The target is a HEPN domain-containing protein from unclassified Anaerolineae.

Target sequence, possibly one domain of the protein: MINIEKHVAYWRDTATKDLQFAERLINRDQEIAYGLFFVHLSLEKAIKAHVCKQTKQIPPRIHNLLALAKLGEVGLSQEQRDYCTKMNLYNIEGRYPDMYFPQPSLEKAQEYLATAKEMITWLLNQL

Starting nanobody, numbered sequentially along the chain: QVQLQESGGGLVQAGGSLRLSCAASGNSISYDVMGWYRQAPGKEREFVAAISSDGRTVYADSVKGRFTISRDNAKNTVYLQMNSLKPEDTAVYYCASNNGGYWGQGTQVTVSS

Folding the sequences together gives this model.
């Protein structure tokens, strides 16, 4: 039997740690592309916590935030959907980042980070 | 309180390989993003690679295709496999954790031409 509460906690807690790492990369290291990759990953994990809770199974290995939100039955506003669509662009593969989208300014990356903090807080409070 | 200890550095000829290890003690790193940074003499510390708790990785462009980060959570250890080494890779390599953790002491990698 899968311990759903433990798996939900795993996704919730590691989403928070990924966001902390993303903030360090963006604000301290000014590694914008890598930081935004971890912004996307933190959102993915926060939504996977909902998928795990809703389906009572380990979430599938997909990275599209909107697809995951649908599986988790997370009711996103249009603004949240637009944000997730944009953040999907920063899901770069680890070892071979073949498609970097144009790097935003540091200021824009910090805006995306702040939005992610708000959305993750909103997502995690509903668990 | 996580303590990080790097090992595996040394002198190697260009084109050679090294495997760095980062052993963590005091606490589990299984939930942490773990990373490698490096600092060459007279330069700023720069990002090399990171690995998430679920095994996803990102690499600096300068090392992509040559370096592989991995983790073994059962051993509380992170690795950096460095292949096709270049003199430009000469630096002190540091392991770091994302939870406000400590940098390791660093391990020297020297690549001779």
């Amino acid at each position: 039997m899968i311990n759903i509460e433990k798996h939900v906690a795993y996704w919730r807690d590691t989403a928070t740690k990924d966001l902390q790492f993303a903030e360090r990369l963006i604000n301290r290291d000014q590694e914008i592309a890598y930081g935004l990759f971890f912004v996307h990953l933190s959102l993915e994990k926060a939504i996977k916590a909902h998928v795990c809770k809703q389906t009572k199974q380990i979430p599938p290995r997909i990275h599209n935030l909107l697809a995951l939100a649908k599986l988790g039955e997370v009711g996103l506003s249009q603004e949240q959907r637009d944000y997730c669509t944009k953040m999907n662009l920063y899901n770069i593969e680890g070892r071979y980042p073949d498609m970097y989208f144009p790097q935003p300014s540091l200021e824009k990356a910090q805006e995306y980070l702040a939005t992610a903090k708000e959305m993750i807080t909103w997502l995690l409070n509903q668990l | 309180q996580v303590q990080l200890q790097e090992s595996g550095g040394g002198l190697v000829q260009a084109g050679g390989s090294l495997r760095l290890s980062c052993a963590a003690s005091g606490n589990s790193i299984s939930y942490d993003v773990m990373g490698w940074y490096r600092q060459a003499p007279g330069k700023e510390r720069e990002f090399v690679a990171a690995i998430s708790s679920d095994g996803r990785t990102v690499y600096a462009d300068s090392v992509k295709g040559r370096f592989t980060i991995s983790r073994d959570n059962a051993k509380n250890t992170v690795y950096l496999q460095m292949n096709s080494l270049k003199p430009e890779d000469t630096a002190v390599y540091y392991c770091a954790s994302n939870n406000g953790g400590y940098w390791g002491q660093g391990t020297q990698v020297t690549v001779s031409s």

All structures and outcomes here are computed, with effects on binding inferred from predicted complexes rather than measured.

## Step 1: Ser53Thr

Ser53Thr, in the binder's CDR2, ranks far lower than the starting design. The serine hydrogen-bonds to target Tyr10 and Lys45 and packs against Thr14, whereas the variant has no reliable predicted pose. Threonine keeps the hydroxyl but adds a methyl branch, which suggests that this site has little room to spare.

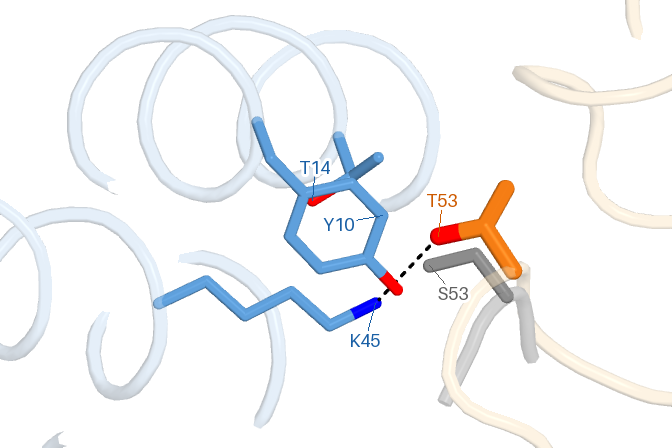
Ser53Thr near target Tyr10, Thr14 and Lys45, with the old side chain in gray, the new one in orange and target residues in blue. These views use one predicted model apiece and draw its polar contacts as dashes; the text follows the consensus of the predictions, so the two can differ.

## Step 2: Ser53Asn/Gly100Phe

Ser53Asn/Gly100Phe also ranks far lower, and cannot be placed with confidence. Asparagine can form hydrogen bonds, but its longer side chain may not fit between target Tyr10 and Lys45. In CDR3, a bulky ring replaces a glycine that only grazes target Arg24. Either replacement could be responsible.

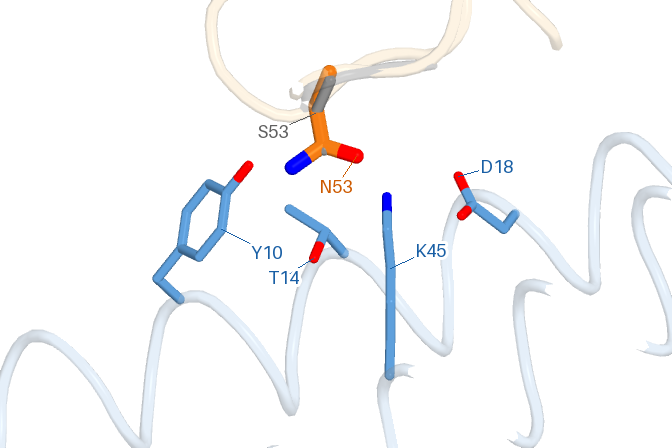
Ser53Asn, laid onto the earlier design's pose, with target Tyr10, Thr14, Asp18 and Lys45.

## Step 3: Tyr31Gly/Asp54Gln/Ser97Asp

With Tyr31Gly/Asp54Gln/Ser97Asp, the design ranks far below the start and its pose is uncertain. Glycine removes the CDR1 ring that lies against target Tyr10, Asp13, Thr14 and Lys17. Glutamine removes the CDR2 charge that pairs with target Lys45. Ser97, in CDR3, has only marginal contact with target Arg24, so the first two losses are the more evident explanations.

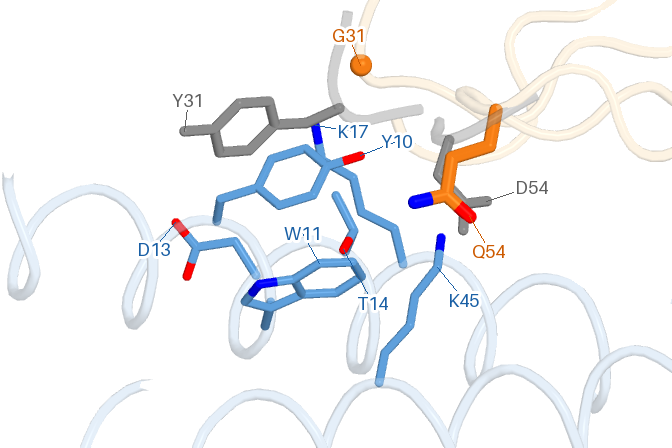
Tyr31Gly and Asp54Gln with target Tyr10, Trp11, Asp13, Thr14, Lys17 and Lys45.

## Step 4: Tyr59Ala

Tyr59Ala ranks higher and becomes the running best. This CDR2 position hydrogen-bonds to target Tyr34 through its backbone, so alanine keeps the bond and the ring appears dispensable. Elsewhere, binder Asn99 gains a hydrogen bond to the backbone of target Lys17. In the framework, Tyr37 loses its bond to target Asp29, and Phe47 its packing against target Leu25 and Glu31. These mixed shifts do not clearly explain the gain.

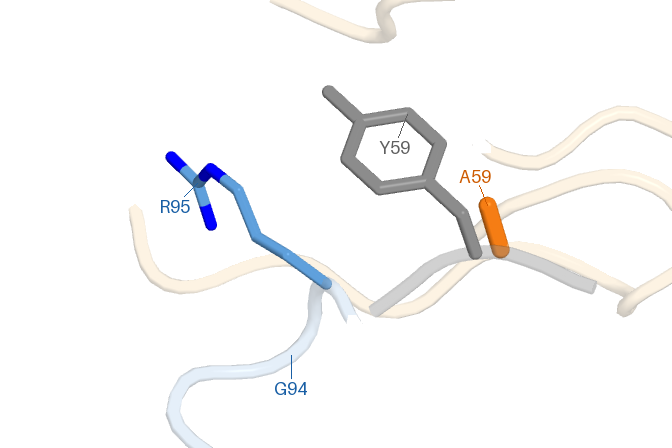
Tyr59Ala with target Gly94 and Arg95.

## Step 5: Tyr31Val/Ser52Gly/Asn98His

Tyr31Val/Ser52Gly/Asn98His ranks far lower than the running best, with no dependable pose. Valine is probably too short to cover the stretch of target helix that Tyr31 spans. Glycine removes the CDR2 side chain resting on target Phe38. Histidine enlarges CDR3's Asn98, which packs against target Phe21 and bonds to Arg24 through its own backbone. The three effects cannot be separated.

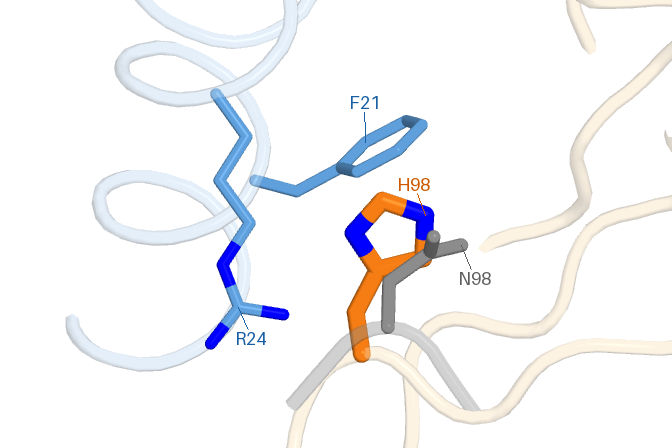
Asn98His, laid onto the earlier design's pose, with target Phe21 and Arg24.

## Step 6: Arg56Asn/Asn99Trp

The pair Arg56Asn/Asn99Trp ranks far lower, leaving the binding mode unresolved. Arg56, in CDR2, packs against target Phe37, Leu41 and His63, hydrogen-bonds to His63 and forms a salt bridge with Glu44, though it also lies near the like-charged Lys48. Asparagine lacks its reach and charge. In CDR3, tryptophan puts a large ring where Asn99 bonds to target Gln20 and the Lys17 backbone. Lost contacts and crowding are both possible causes.

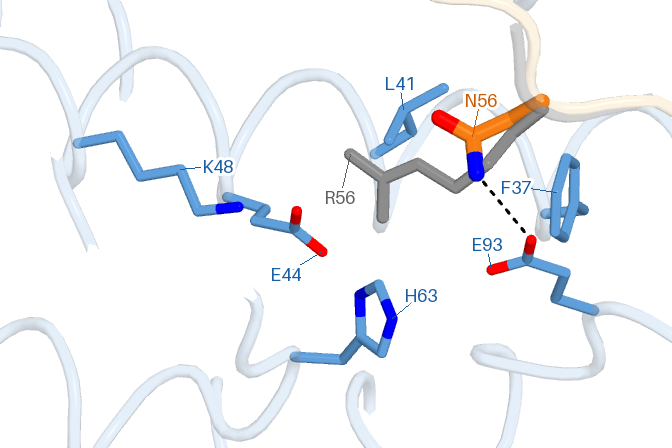
Arg56Asn with target Phe37, Leu41, Glu44, Lys48, His63 and Glu93.

## Step 7: Ala50Met/Val58Glu

Ala50Met/Val58Glu drops far lower in rank and yields no trustworthy pose. Both CDR2 residues face aromatic side chains on the target: Ala50 meets Phe21, and Val58 meets Tyr34, Phe37 and Phe38. Methionine may overfill the first site, while glutamate would bring a charge into the second, where shedding its water is likely to be costly.

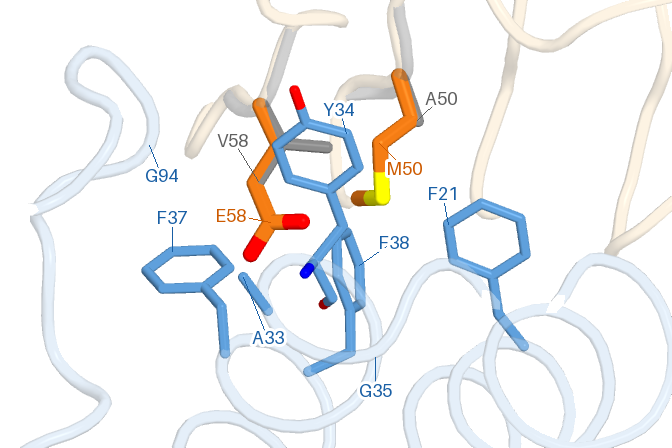
Val58Glu and Ala50Met, laid onto the earlier design's pose, with target Phe21, Ala33, Tyr34, Gly35, Phe37, Phe38 and Gly94.

## Step 8: Asp32Trp/Ser52Phe

Asp32Trp/Ser52Phe ranks far lower, again without a settled pose. Tryptophan cannot reproduce the salt bridge between CDR1's Asp32 and target Lys17. Phenylalanine might seem a natural partner for target Phe38, but serine already reaches that ring, so a much larger side chain may push the surfaces apart.

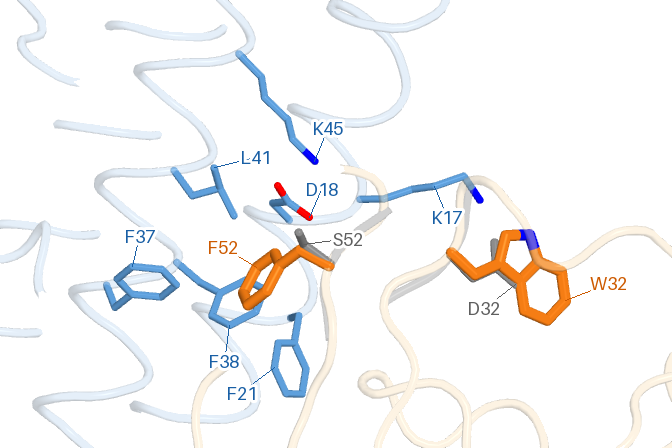
Ser52Phe and Asp32Trp, laid onto the earlier design's pose, with target Lys17, Asp18, Phe21, Phe37, Phe38, Leu41 and Lys45.

## Step 9: Ser52His/Ser53Ile/Asn99Ile

For Ser52His/Ser53Ile/Asn99Ile the rank is far lower and the placement unreliable. Both CDR2 serines grow larger, and position 53 loses the hydroxyl that bonds to target Tyr10 and Lys45. Isoleucine at binder position 99 also lacks asparagine's polar amide. Since even threonine at 53 is enough to lower the rank, that position is a reasonable suspect.

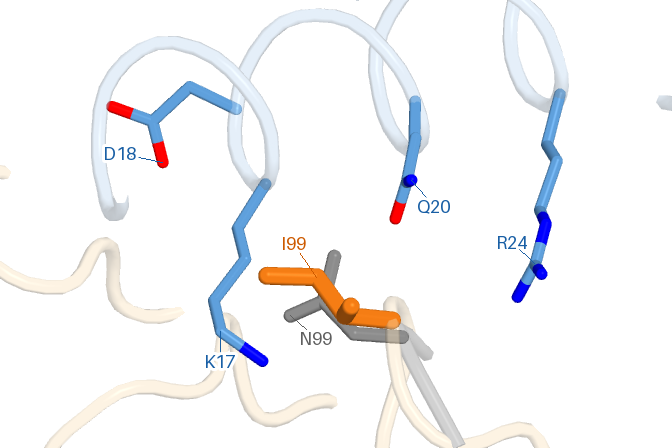
Asn99Ile, laid onto the earlier design's pose, with target Lys17, Asp18, Gln20 and Arg24.

## Step 10: Asp32Leu/Ser52Asp

Asp32Leu/Ser52Asp ranks far below the running best, and no convincing pose emerges. Leucine is close to aspartate in size but has no charge to offer target Lys17. Aspartate at binder position 52 places a negative charge against target Phe38 and near Asp18, which may outweigh any attraction to Lys45.

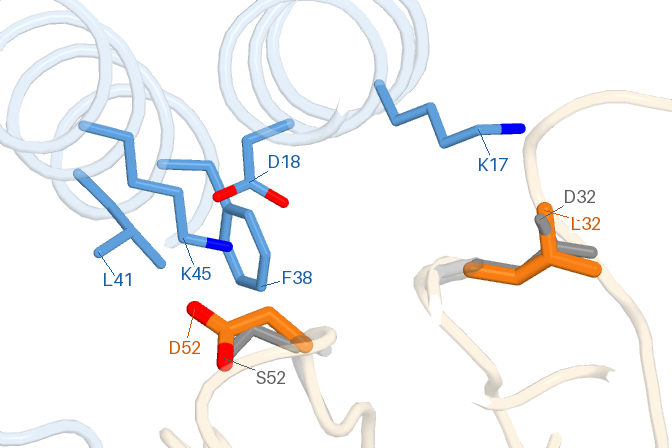
Ser52Asp and Asp32Leu, laid onto the earlier design's pose, with target Lys17, Asp18, Phe38, Leu41 and Lys45.

## Step 11: Ser52Thr/Asn98Glu

Ser52Thr/Asn98Glu likewise ranks far lower, with its pose in doubt. Threonine adds a branch beside target Phe38, and glutamate puts a longer, charged side chain where Asn98 packs against target Phe21. Both replacements may fit poorly against these rings, but neither is tested alone.

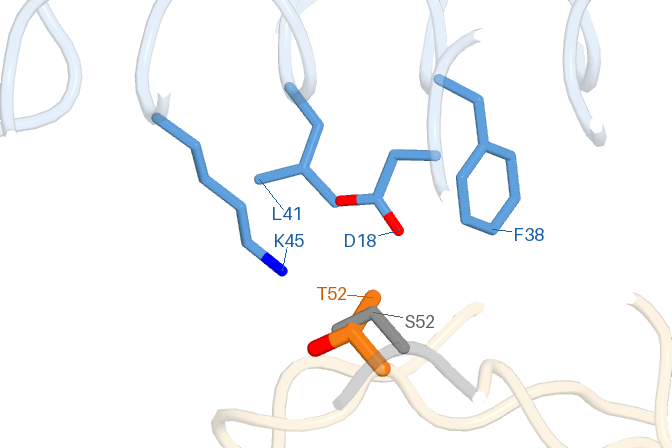
Ser52Thr with target Asp18, Phe38, Leu41 and Lys45.

## Step 12: Ser52Gly/Ser53Arg/Gly101Asp

The design carrying Ser52Gly/Ser53Arg/Gly101Asp ranks far lower and cannot be positioned reliably. Glycine gives up the side-chain contact with target Phe38, and arginine brings bulk and positive charge next to target Lys45. Gly101, in CDR3, has no consistent target contact, so the CDR2 replacements offer the more direct explanation.

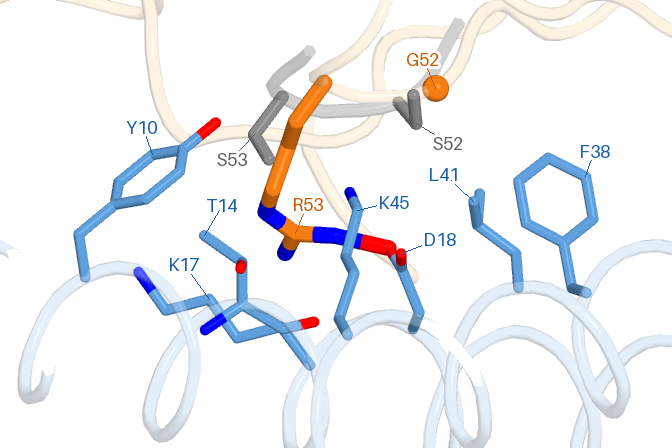
Ser53Arg and Ser52Gly with target Tyr10, Thr14, Lys17, Asp18, Phe38, Leu41 and Lys45.

## Step 13: Ser53Thr/Asn99Asp

Ser53Thr/Asn99Asp ranks far lower, though this time there is a pose to inspect. Thr53 keeps the bond to target Lys45 and the packing on Thr14, but loses serine's contacts with Tyr10. Asp99 keeps none of asparagine's contacts with target Lys17 and Gln20, and binder Tyr31 slips off target Thr14 and Lys17.

Binder Tyr37 and Phe47 regain contact with target Asp29 and Leu25, respectively, which apparently does not compensate. Together with step 1, this suggests that threonine disturbs the fit along the helix bearing target Tyr10.

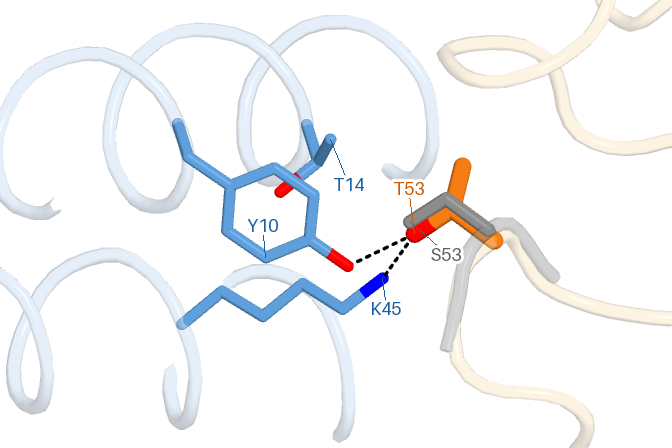
Ser53Thr with target Tyr10, Thr14 and Lys45.

## Step 14: Gly55Pro/Arg56Ser

Gly55Pro/Arg56Ser ranks higher, and both replacements join Ala59 in the running best. Ser56 still packs against target Phe37 and Leu41. It gives up arginine's contacts with Glu44 and His63, but also removes the positive charge near Lys48. Pro55 just brushes target Glu93, where glycine had no regular contact, and may stiffen the CDR2 turn.

Binder Tyr37 recovers its bond to target Asp29, and Phe47 gains packing against target Phe21 and Leu25. Three other links disappear: binder Asp54's salt bridge to target Lys45, Ala59's bond to target Tyr34, and Asn99's bond to the target Lys17 backbone. Better seating and less repulsion may outweigh these losses, though neither replacement can be credited alone.

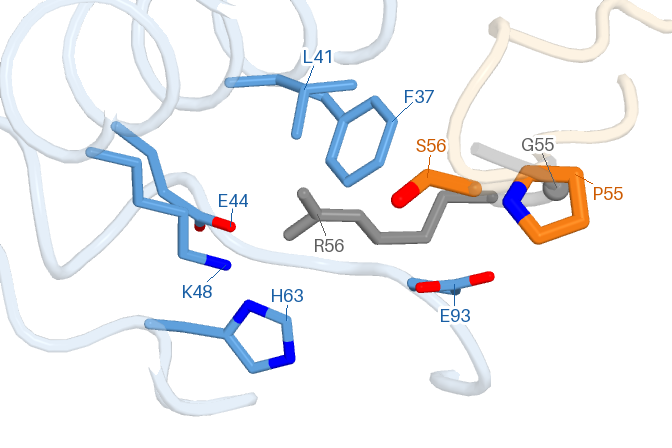
Arg56Ser and Gly55Pro with target Phe37, Leu41, Glu44, Lys48, His63 and Glu93.

## Step 15: Asp54Gly/Asn99Ile

Asp54Gly/Asn99Ile ranks far lower than the new running best. Asp54 packs against target Lys45 while lying near the like-charged Glu44; glycine removes that repulsion but makes only faint contact with Tyr10 and Lys45. Ile99 packs against target Gln20 and makes a backbone bond to Arg24, which asparagine only grazed.

Binder Ser52 gains hydrogen bonds to target Asp18 and Lys45. However, Ser53 and Thr57 lose backbone bonds to target Tyr10 and Glu93, respectively, and Ser56 leaves target Leu41. These losses along CDR2 suggest that glycine loosens the loop.

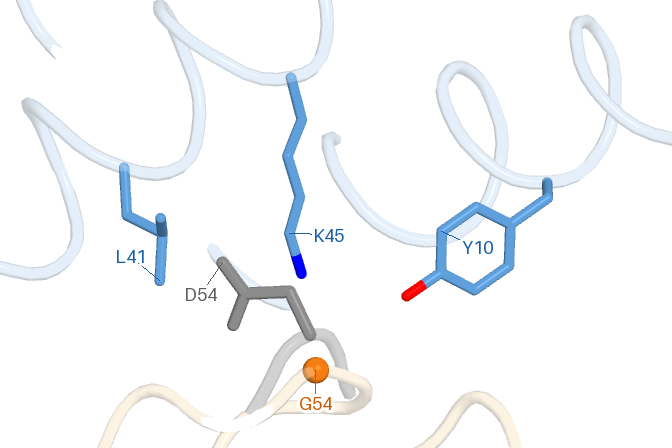
Asp54Gly with target Tyr10, Leu41 and Lys45.

## Step 16: Ala50Gly/Ser53Ile

With Ala50Gly/Ser53Ile the rank is far lower, and the predicted pose is unreliable. Glycine removes the methyl group that packs against target Phe21 and Phe38. Isoleucine is branched like threonine and has no hydroxyl for target Tyr10 or Lys45. The result fits a need for small, closely matched side chains at both positions.

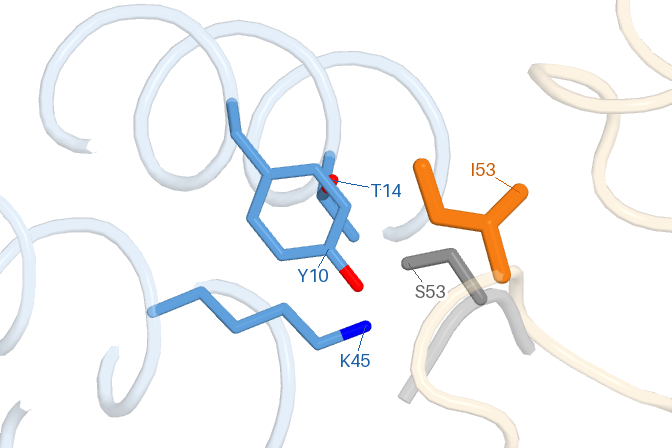
Ser53Ile with target Tyr10, Thr14 and Lys45.

## Step 17: Thr57Tyr/Ala59Ser/Asn99Ile

Thr57Tyr/Ala59Ser/Asn99Ile ranks higher, and all three replacements are kept. Their own contacts are slight and do little to explain the gain. In CDR2, Tyr57 skims target Phe37 and Glu93 without threonine's backbone bond to Glu93, and Ser59 grazes target Tyr34 as alanine did. Ile99 shifts a marginal contact from target Arg24 to Lys17.

Binder Lys64 loses a hydrogen bond to target Tyr100, while binder Ser52 gains bonds to target Asp18 and Lys45. Those bonds may help, but they also appear in step 15, so they are not sufficient. Ile99 is evidently tolerated here, which points toward Asp54Gly as the likelier problem in that step.

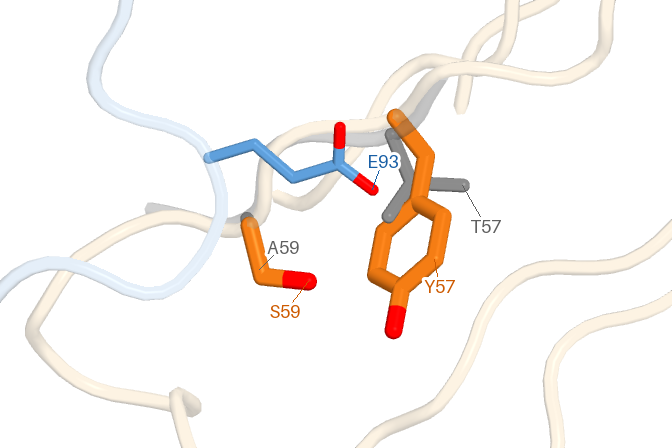
Thr57Tyr and Ala59Ser with target Glu93.

## The final design

The step 17 design is the best overall. It ranks far higher than the start, has a confidently predicted interface, and carries Gly55Pro/Arg56Ser/Thr57Tyr/Tyr59Ser/Asn99Ile.

Final sequence: QVQLQESGGGLVQAGGSLRLSCAASGNSISYDVMGWYRQAPGKEREFVAAISSDPSYVSADSVKGRFTISRDNAKNTVYLQMNSLKPEDTAVYYCASNIGGYWGQGTQVTVSS

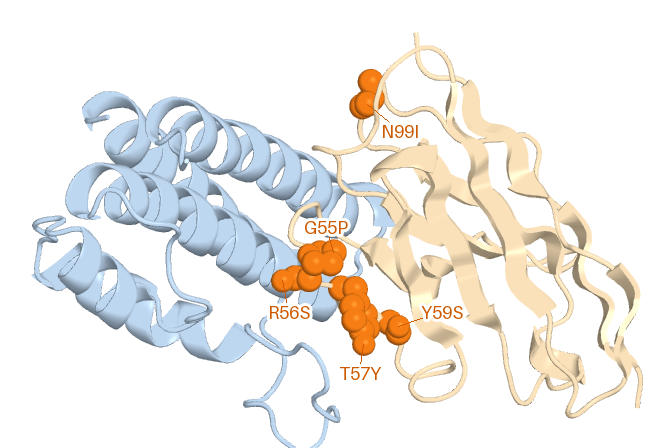
The whole final complex, with the target in pale blue, the binder in pale orange and the side chains that differ from the start as orange spheres.

## What the target wants

The predictions favor compact, nonpolar side chains against the target's aromatic patch of Phe21, Tyr34, Phe37 and Phe38, supplied by binder Val33, Ala50 and Val58. Beside them, binder Phe47 covers target Leu25, Glu31 and Tyr34, and the neutral Asn98 rests on target Phe21.

They also favor small hydroxyl side chains at binder positions 52 and 53, bonding to target Asp18, Tyr10 and Lys45. Every variant that replaces either serine ranks far lower, although only Ser53Thr is tested alone. The best design also keeps a broad ring at binder position 31 along the target's Tyr10 helix, aspartate at 32 paired with target Lys17, and aspartate at 54 against target Lys45. In the framework, Tyr37 and Arg45 supply polar partners for target Asp29.

The room for change lies at binder positions 55 to 57, 59 and 99, and the salt bridge to target Glu44 is not required. The predictions argue against bulk or branching at the two serines, charge against the aromatic patch, and glycine in place of contacting side chains, with the caution that most of this evidence comes from combined replacements.